# Shaping a nanobody against an Aspergillus N-acetyltransferase domain

This site asks a binder to satisfy hydrophobic and charged chemistry side by side. The target, an N-acetyltransferase domain-containing protein from Aspergillus, presents a strand on which acidic E183 lies close to nonpolar L185. Nearby are the hydrophobic M164, V200 and P202, a loop carrying basic R127, and a helix bearing N122 and A123. All structures and binding effects described here come from calculation, with no measurement behind them.

Target sequence: MGFEIKPAAPGDGAELADVFLESFSDEFNQKLWPRTPDVRSFWAEKFNASIEQRGATSFIVKIEALNSESQPVIAAFAKWKLYSGDARPEEQETKDMTAWPESCDADLCDRFFGRLEKERVNAMGNRPHYYLDMLGTRPEFNGRGLASKLLQWGLSRADEKKVMTFLVSTPQGKRLYERYGFETLAENEAVPGYSMASMVRPAPV

Starting nanobody: QVQLQESGGGLVQAGGSLRLSCAASGSDFTFNSMGWYRQAPGKQREFVAISIGGNIIDAGSVKGRFTISRDNAKNTVYLQMNSLEPEDTAVYYCNVFENRKRYWGQGTQVTVSA

Modelled complex:
């Protein structure tokens, strides 16, 4: 059974939101993203906006498969960003984040994403690198190598450009990234009992 | 089984320099990464500089002032610290990572006086 990687298409945002919310379903992620219509709509809009802003620097790729009801679905996806070392990549990524959904704890969301960005900037600075922003697999498709394929998609591109790769891993993802040459720079608890790891993969010399 | 021996810490005036070194022993393998972390009083341990796979990563707070280097034949990593500031005062820890295990030194105190 072959799984083909494709670019996310216009209109995929709602289904990508479903995959995201299903993939990140532990207790912390349910606290961060309440399972409400406004959270789903928020992520659908963010994914659609990312797909429409695609260029050389932001990439959403997907793997489609048939579910248990023989319906084609997005089984897994990854969101990759390329920071090219141009002056002020932060300016191209405006802080025009829409307001958090009303059902969210805005302070928690601000602290969480603020920490992610701070960790990336501290480790990478303005050094060129690929960033794995998201990697999600619907639970029913776990164990079939989909996450590995989507990871390798970005890593092969990092190798071609001879740049490093950075990510912040959930506890569940850390072992996968270690298999692909990532090493932990730091671990920080997002909340008590939920440790996330900033990880880096070296560029080929 | 891996043992890390740090040296080179001490007291220095602001604007001064120090060179830290750390030798790794107790195993036959060459470490993929070697680096330095620090912990100031009342703060969490933080990444300073790491050499990994022929690549060097410096934390933003020390960029341009600290230089990491390594001698793979001796399994030794160095940290040249220039233009030291009182905010650089901390215990500096040598670190190596290999085979999914992280090994830490005992730390060496660096104190920068105004």
């Amino acid at each position: 059974m072959g799984f083909e990687i494709k670019p996310a298409a216009p209109g995929d945002g709602a289904e990508l939101a479903d995959v995201f919310l299903e993939s990140f379903s532990d207790e912390f992620n349910q606290k961060l993203w309440p399972r409400t219509p406004d959270v789903r709509s928020f992520w659908a809009e963010k994914f659609n906006a990312s797909i429409e802003q695609r260029g050389a620097t932001s990439f959403i790729v997907k793997i489609e498969a048939l579910n248990s009801e023989s319906q084609p679905v997005i089984a897994a996806f990854a969101k990759w960003k390329l920071y090219s070392g141009d002056a002020r990549p932060e300016e191209q990524e405006t802080k025009d984040m829409t307001a958090w959904p009303e059902s969210c704890d805005a302070d928690l969301c601000d602290r969480f994403f603020g920490r992610l960005e701070k960790e990336r900037v501290n480790a990478m600075g303005n050094r060129p690198h690929y960033y794995l922003d998201m990697l999600g697999t619907r639970p029913e498709f776990n164990g079939r190598g989909l996450a590995s394929k989507l990871l390798q998609w970005g890593l092969s591109r990092a190798d071609e450009k001879k740049v490093m790769t950075f990510l912040v891993s959930t506890p569940q993802g850390k072992r996968l990234y270690e298999r692909y040459g990532f090493e932990t720079l730091a671990e920080n608890e997002a909340v008590p009992g939920y440790s996330m790891a900033s990880m880096v993969r070296p560029a080929p010399v | 089984q891996v043992q890390l021996q740090e040296s080179g810490g001490g007291l220095v005036q602001a604007g001064g320099s120090l060179r830290l070194s750390c030798a790794a022993s107790g195993s036959d393998f060459t470490f993929n990464s070697m680096g330095w972390y620090r912990q100031a009083p009342g703060k969490q341990r933080e990444f300073v500089a790491i050499s990994i796979g022929g690549n060097i990563i410096d934390a933003g707070s020390v960029k341009g002032r600290f230089t990491i280097s390594r001698d793979n034949a001796k399994n030794t990593v160095y940290l040249q610290m220039n233009s030291l500031e009182p905010e650089d005062t901390a215990v500096y820890y040598c670190n190596v990572f290999e085979n999914r295990k992280r090994y830490w030194g005992q730390g060496t105190q660096v104190t920068v006086s105004a």

Numbering is sequential along each chain and follows no antibody scheme. Residues discussed here belong to the binder if numbered up to 114, and otherwise to the target. Each design is built on and compared with the template, meaning the best design so far.

## The target strand and its hydrophobic neighbors

Changing R to T at position 102 puts the design far behind in the prediction. In the template, this CDR3 arginine hydrogen-bonds to the backbone of target T184, whereas the variant has no reliable binding pose. Threonine may simply be too short to reach the strand.

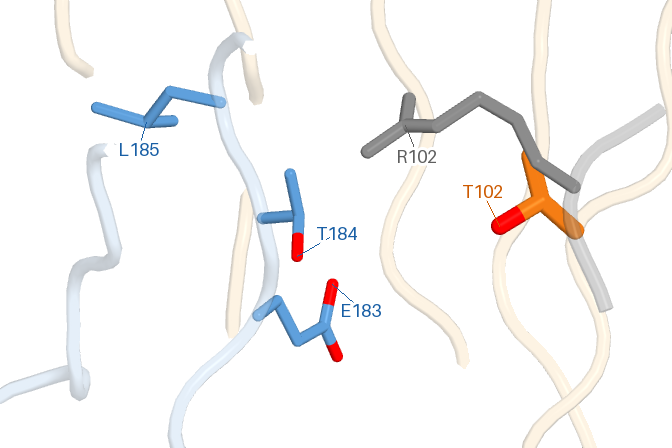
R to T at position 102 beside target E183, T184 and L185, with the old side chain gray, the new one orange and target residues blue, as in all close-ups. In every panel, a dashed line is a polar contact in that particular model; the text goes by what most predictions agree on, which may be fewer bonds.

Substituting I to F at position 57 is predicted to weaken binding sharply. I57, in CDR2, rests against target A123, M164 and V200. Phenylalanine is also hydrophobic, yet the complex can no longer be modelled with confidence, which suggests that a rigid ring fits poorly here.

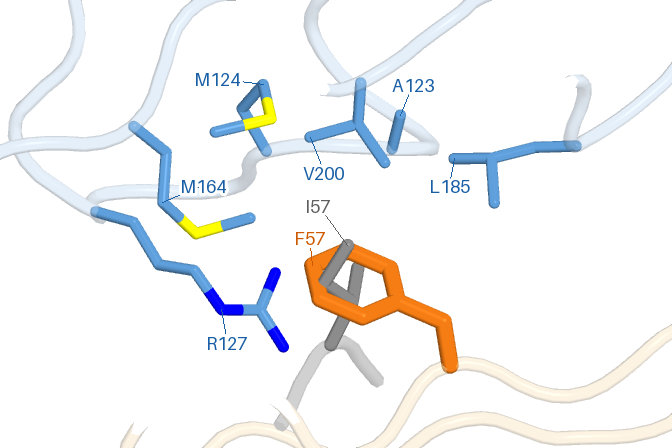
I to F at position 57, among target A123, R127, M164 and V200.

Pairing I to P at position 50 with F to M at position 97 also comes out far behind in the prediction. I50 in CDR2 only grazes target L185, while F97 in CDR3 lies against E183. No dependable pose emerges. Proline could distort the binder's backbone, but its effect cannot be separated from the methionine's.

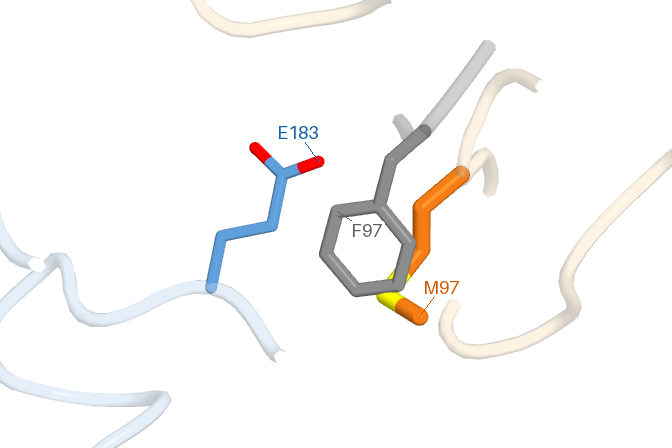
F to M at position 97 near target E183, with the variant overlaid on the template's pose.

The design with G to W at position 53 and I to D at position 56 comes out behind in the prediction. G53 skims target P202, A203 and V205, and the much larger tryptophan only brushes V205. The backbone hydrogen bond from position 56 to R127 disappears, and aspartate forms no salt bridge in its place. Binder S61 gains a backbone hydrogen bond to N122, but I57 loses A123. Neither new side chain seems to find a useful partner.

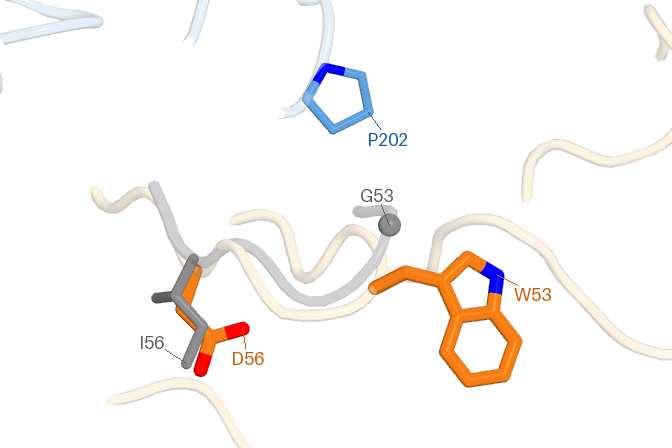
G to W at position 53 and I to D at position 56, with target P202.

Combining S to K at position 33 with I to F at position 57 is predicted to weaken binding greatly. S33, in CDR1, hydrogen-bonds to target E183, so lysine might look like a natural partner, but the pose becomes uncertain. F57 has that effect alone, so this says little about the lysine.

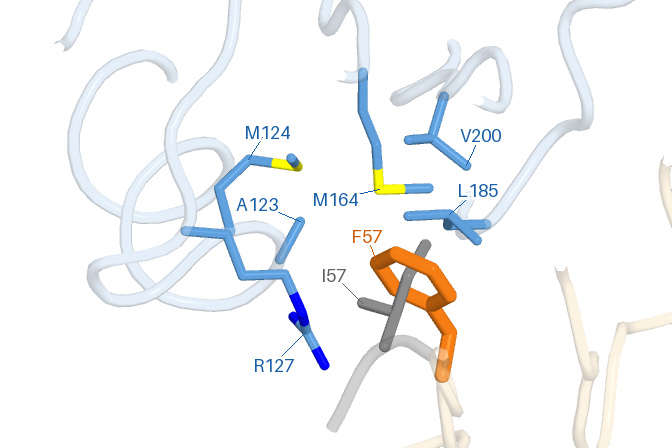
I to F at position 57, with target A123, M124, M164 and L185.

Making I to L at position 56 along with R to K at position 102 is predicted to strengthen binding. K102 keeps the hydrogen bond to the T184 backbone and adds a salt bridge with target E183. L56 loses the backbone bond to R127, but binder D58 now forms a salt bridge with that arginine. S61 gains a backbone hydrogen bond to N122, while I57 gives up A123. The new charge pairs plausibly help, though neither substitution is tested alone. Both enter the template.

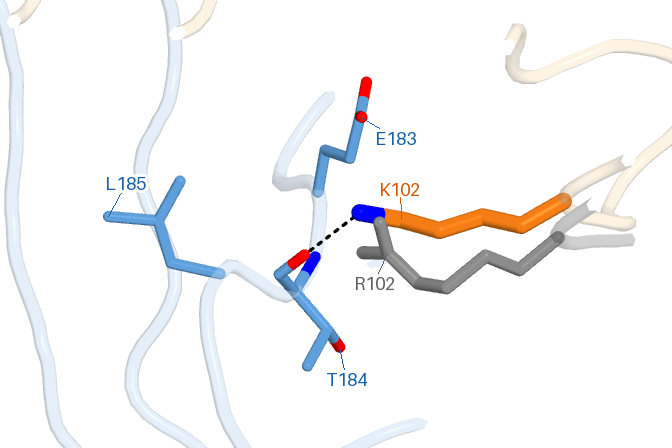
R to K at position 102, next to target E183, T184 and L185.

## CDR2 and the surface around M164

With I to V at position 50 and I to W at position 52, the design falls far behind in the prediction. In this template I50 contacts target L185, and I52 spans E183 and P202. The variant cannot be placed with confidence. Valine may shorten one contact while tryptophan crowds the other.

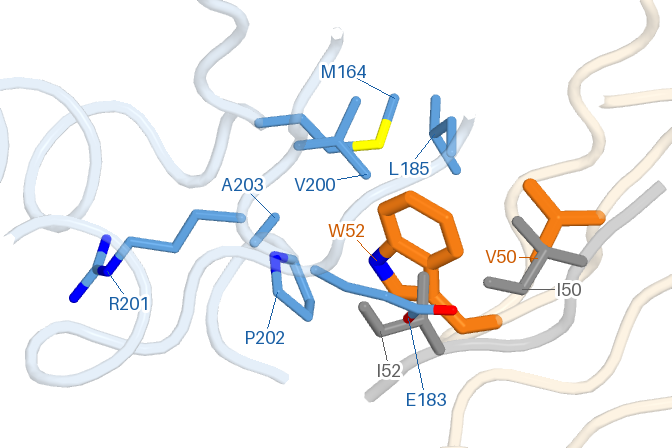
I to V at position 50 and I to W at position 52, near target E183, L185, V200 and P202.

The single substitution I to L at position 57 comes out ahead in the prediction. Leucine keeps the packing against target M164 and V200 and extends it to R127. The L56 backbone bonds to R127 as well, although the D58 salt bridge is lost. The two isomers differ in where they branch, so shape is the likely explanation. L57 joins the template.

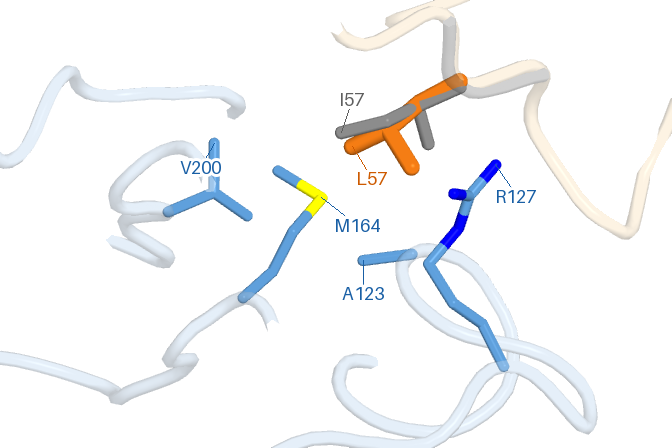
I to L at position 57, among target A123, R127, M164 and V200.

Introducing G to Y at position 53 and N to M at position 55 is predicted to weaken binding severely. G53 has only glancing contacts, but N55 nestles against target M164, P202 and A203 and hydrogen-bonds to the A203 backbone. The variant has no trustworthy pose. Methionine cannot replace the amide as a hydrogen-bond donor, and tyrosine may strain a loop that relies on glycine's flexibility.

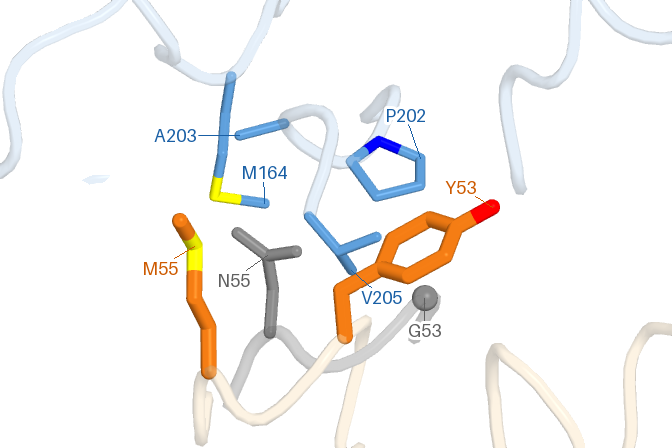
G to Y at position 53 and N to M at position 55, with target M164, P202, A203 and V205.

Next, G to K at position 53 with D to Y at position 58 lands behind in the prediction. K53 reaches target P202, while Y58, like the aspartate, hardly meets N122 and A123. L57 adds packing with M124 and L185, and binder R100 no longer sits close to the like-charged R175, but S61 loses its bond to N122. These mostly favorable-looking changes do not explain the outcome.

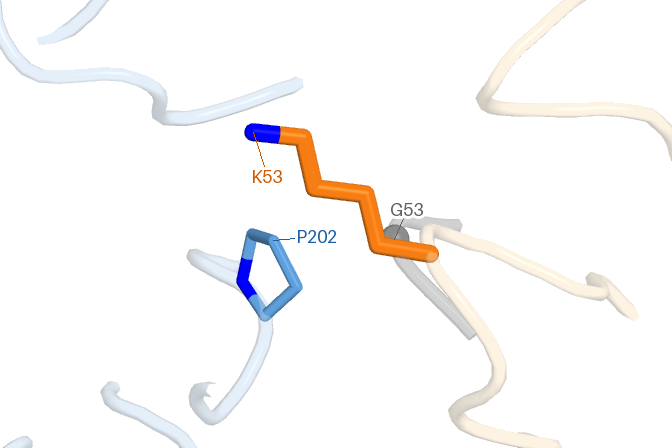
G to K at position 53, beside target P202.

A design carrying I to G at position 50 and L to V at position 57 trails by a wide margin in the prediction. I50 covers target L185 and L57 covers R127, M164 and V200. With both shortened, no convincing pose remains, probably because too much hydrophobic contact is removed.

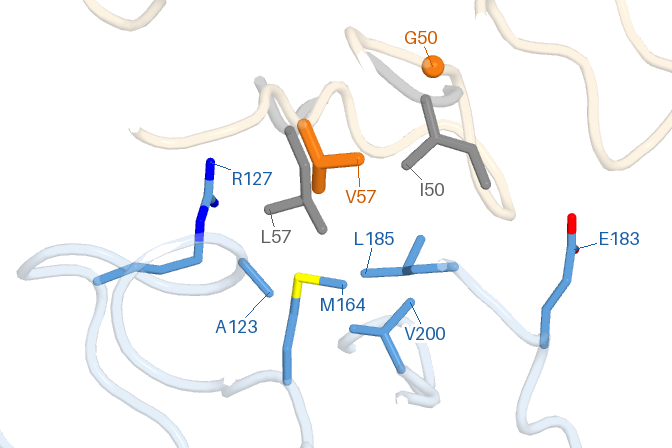
I to G at position 50 and L to V at position 57, overlaid on the template's pose near target R127, M164, L185 and V200.

## Around E183 and the neighboring loops

Placing S to D at position 33 alongside N to D at position 55 is predicted to weaken binding drastically. S33 bonds to target E183 and N55 to the A203 backbone, but the variant's pose is unreliable. D33 would face a like charge, and D55 would lack the amide hydrogens to donate, so either could be responsible.

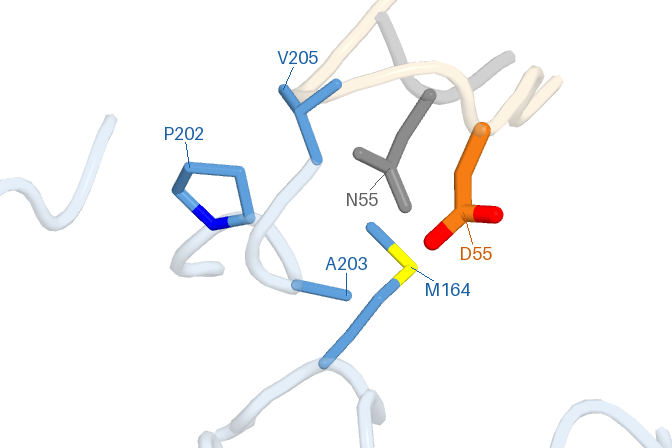
N to D at position 55, near target M164, P202, A203 and V205.

Taken together, S to Q at position 33 and A to V at position 59 come out far behind in the prediction. Glutamine could in principle keep serine's bond to target E183, and A59 in CDR2 makes only slight contact with N122. Even so, no credible pose results. Added bulk at either position is a possible cause.

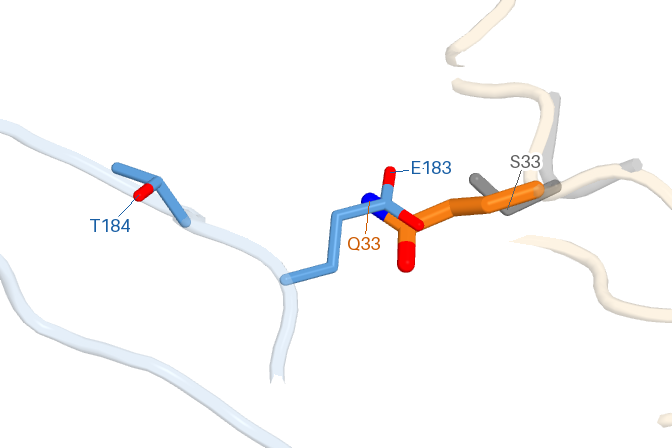
S to Q at position 33 near target E183 and T184, superimposed on the template's pose.

Exchanging S to G at position 33 and G to S at position 54 is predicted to weaken binding substantially. Position 33 still bonds to target E183, now through its backbone, and position 54 in CDR2 grazes V205 before and after. N55 loses its packing on A203, while D58 regains the R127 salt bridge. These modest shifts hardly account for so large a drop.

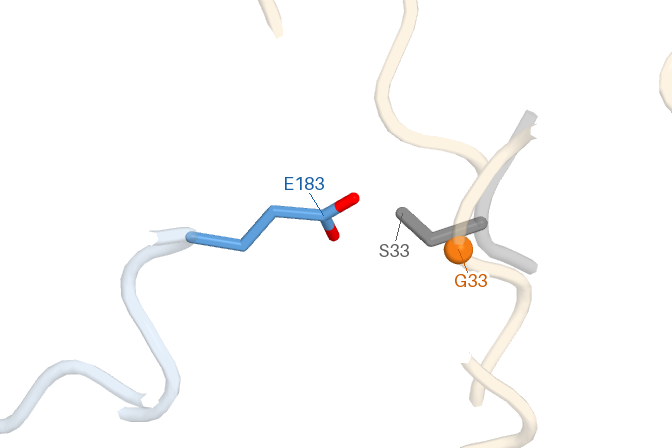
S to G at position 33, beside target E183.

The combination of S to R at position 33 and I to V at position 50 ends up far behind in the prediction. R33 packs against target E183, forms a salt bridge with it and bonds to the T184 backbone. V50 retains L185, framework F47 gains A123, and the R100 approach to R175 disappears. However, I52 loses E183 and N55 loses packing on A203. Arginine may win its contacts by displacing CDR2, though valine could also contribute.

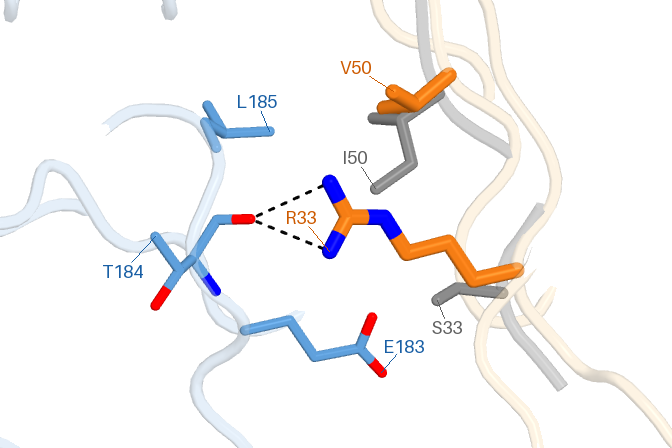
S to R at position 33 and I to V at position 50, along target E183, T184 and L185.

On its own, L to F at position 57 is predicted to weaken binding markedly. Leucine's packing against target R127, M164 and V200 gives way to an uncertain pose. Phenylalanine now has the same effect in different templates, reinforcing the inference that this spot suits an aliphatic side chain.

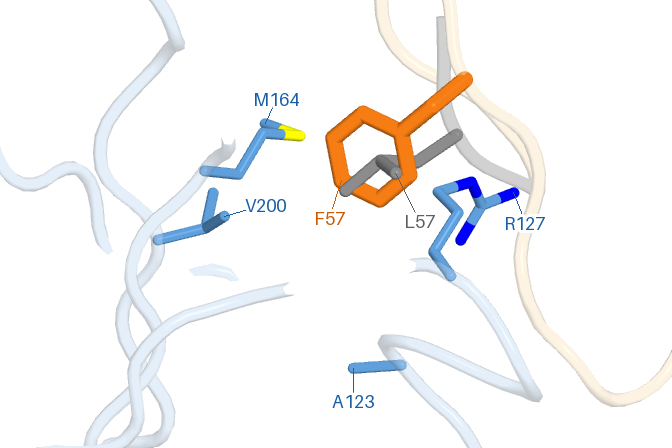
L to F at position 57, among target A123, R127, M164 and V200.

Using I to L at position 52 with G to T at position 54 leaves the design far behind in the prediction. L52 keeps target P202 but loses E183, and T54, like glycine, only skims V205. N55 loses packing on P202 and A203. Framework Y37 gains a bond to the T184 backbone, D58 pairs with R127, and R100 trades proximity to R175 for packing on R179. The looser fit of CDR2 apparently outweighs these gains.

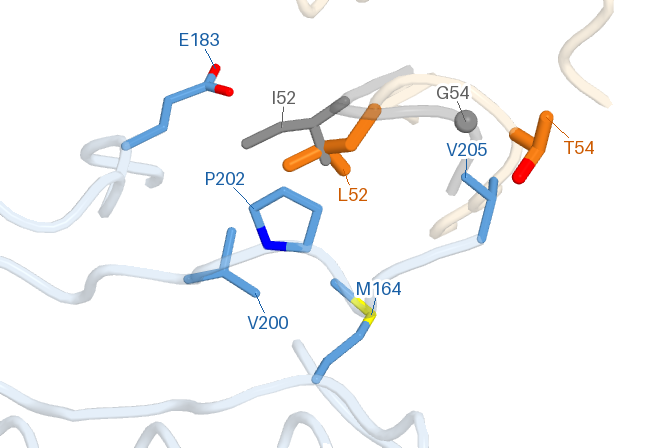
I to L at position 52 and G to T at position 54, near target M164, E183, P202 and V205.

Changing F to D at position 29 and F to N at position 97 brings the design out ahead in the prediction. Position 29, in CDR1, has no lasting target contact in either form. N97 keeps the packing against target E183 and adds a hydrogen bond, which an amide can offer a carboxylate and a phenyl ring cannot. D58 recovers its R127 salt bridge as L56 loses its backbone bond there, and R100 is no longer near R175. N97 is a plausible contributor, but an indirect effect of D29 remains possible. Both are kept.

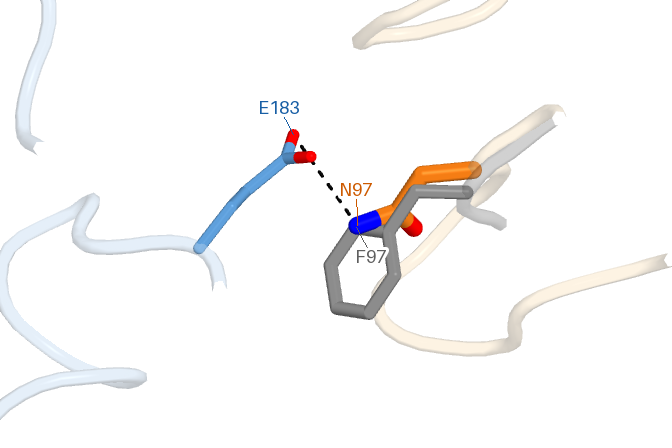
F to N at position 97, beside target E183.

## The whole interface

The best design overall carries D29, L56, L57, N97 and K102. It comes out far ahead of the starting nanobody in the prediction, with a confidently modelled interface.

Final sequence: QVQLQESGGGLVQAGGSLRLSCAASGSDDTFNSMGWYRQAPGKQREFVAISIGGNLLDAGSVKGRFTISRDNAKNTVYLQMNSLEPEDTAVYYCNVNENRKKYWGQGTQVTVSA

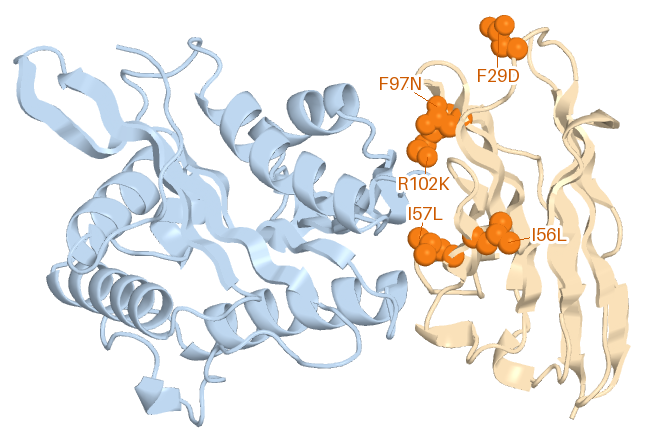
The whole final complex, with the target pale blue, the binder pale orange and side chains that differ from the start as orange spheres.

The predictions favor surrounding target E183 with polar partners: a small serine at binder position 33, an amide at 97 and a long cation at 102 that also reaches the T184 backbone. Target L185 is covered by binder Y37, F47 and I50, with Y37 also bonding to its backbone. In CDR2, the favored set is isoleucine at 52 against E183 and P202, asparagine at 55 for the A203 backbone, and leucine at 57 against R127, M164 and V200. Acidic D58 pairs with target R127, while the backbones of framework G60 and S61 hold N122.

The clearest things to avoid, according to the predictions, are phenylalanine at 57 and a side chain as short as threonine at 102. Replacing S33, I50, I52, N55 or the glycines at 53 and 54 also looks unfavorable, although that evidence comes entirely from paired substitutions. Extra bulk or charge seems worthwhile only when CDR2 keeps its close fit.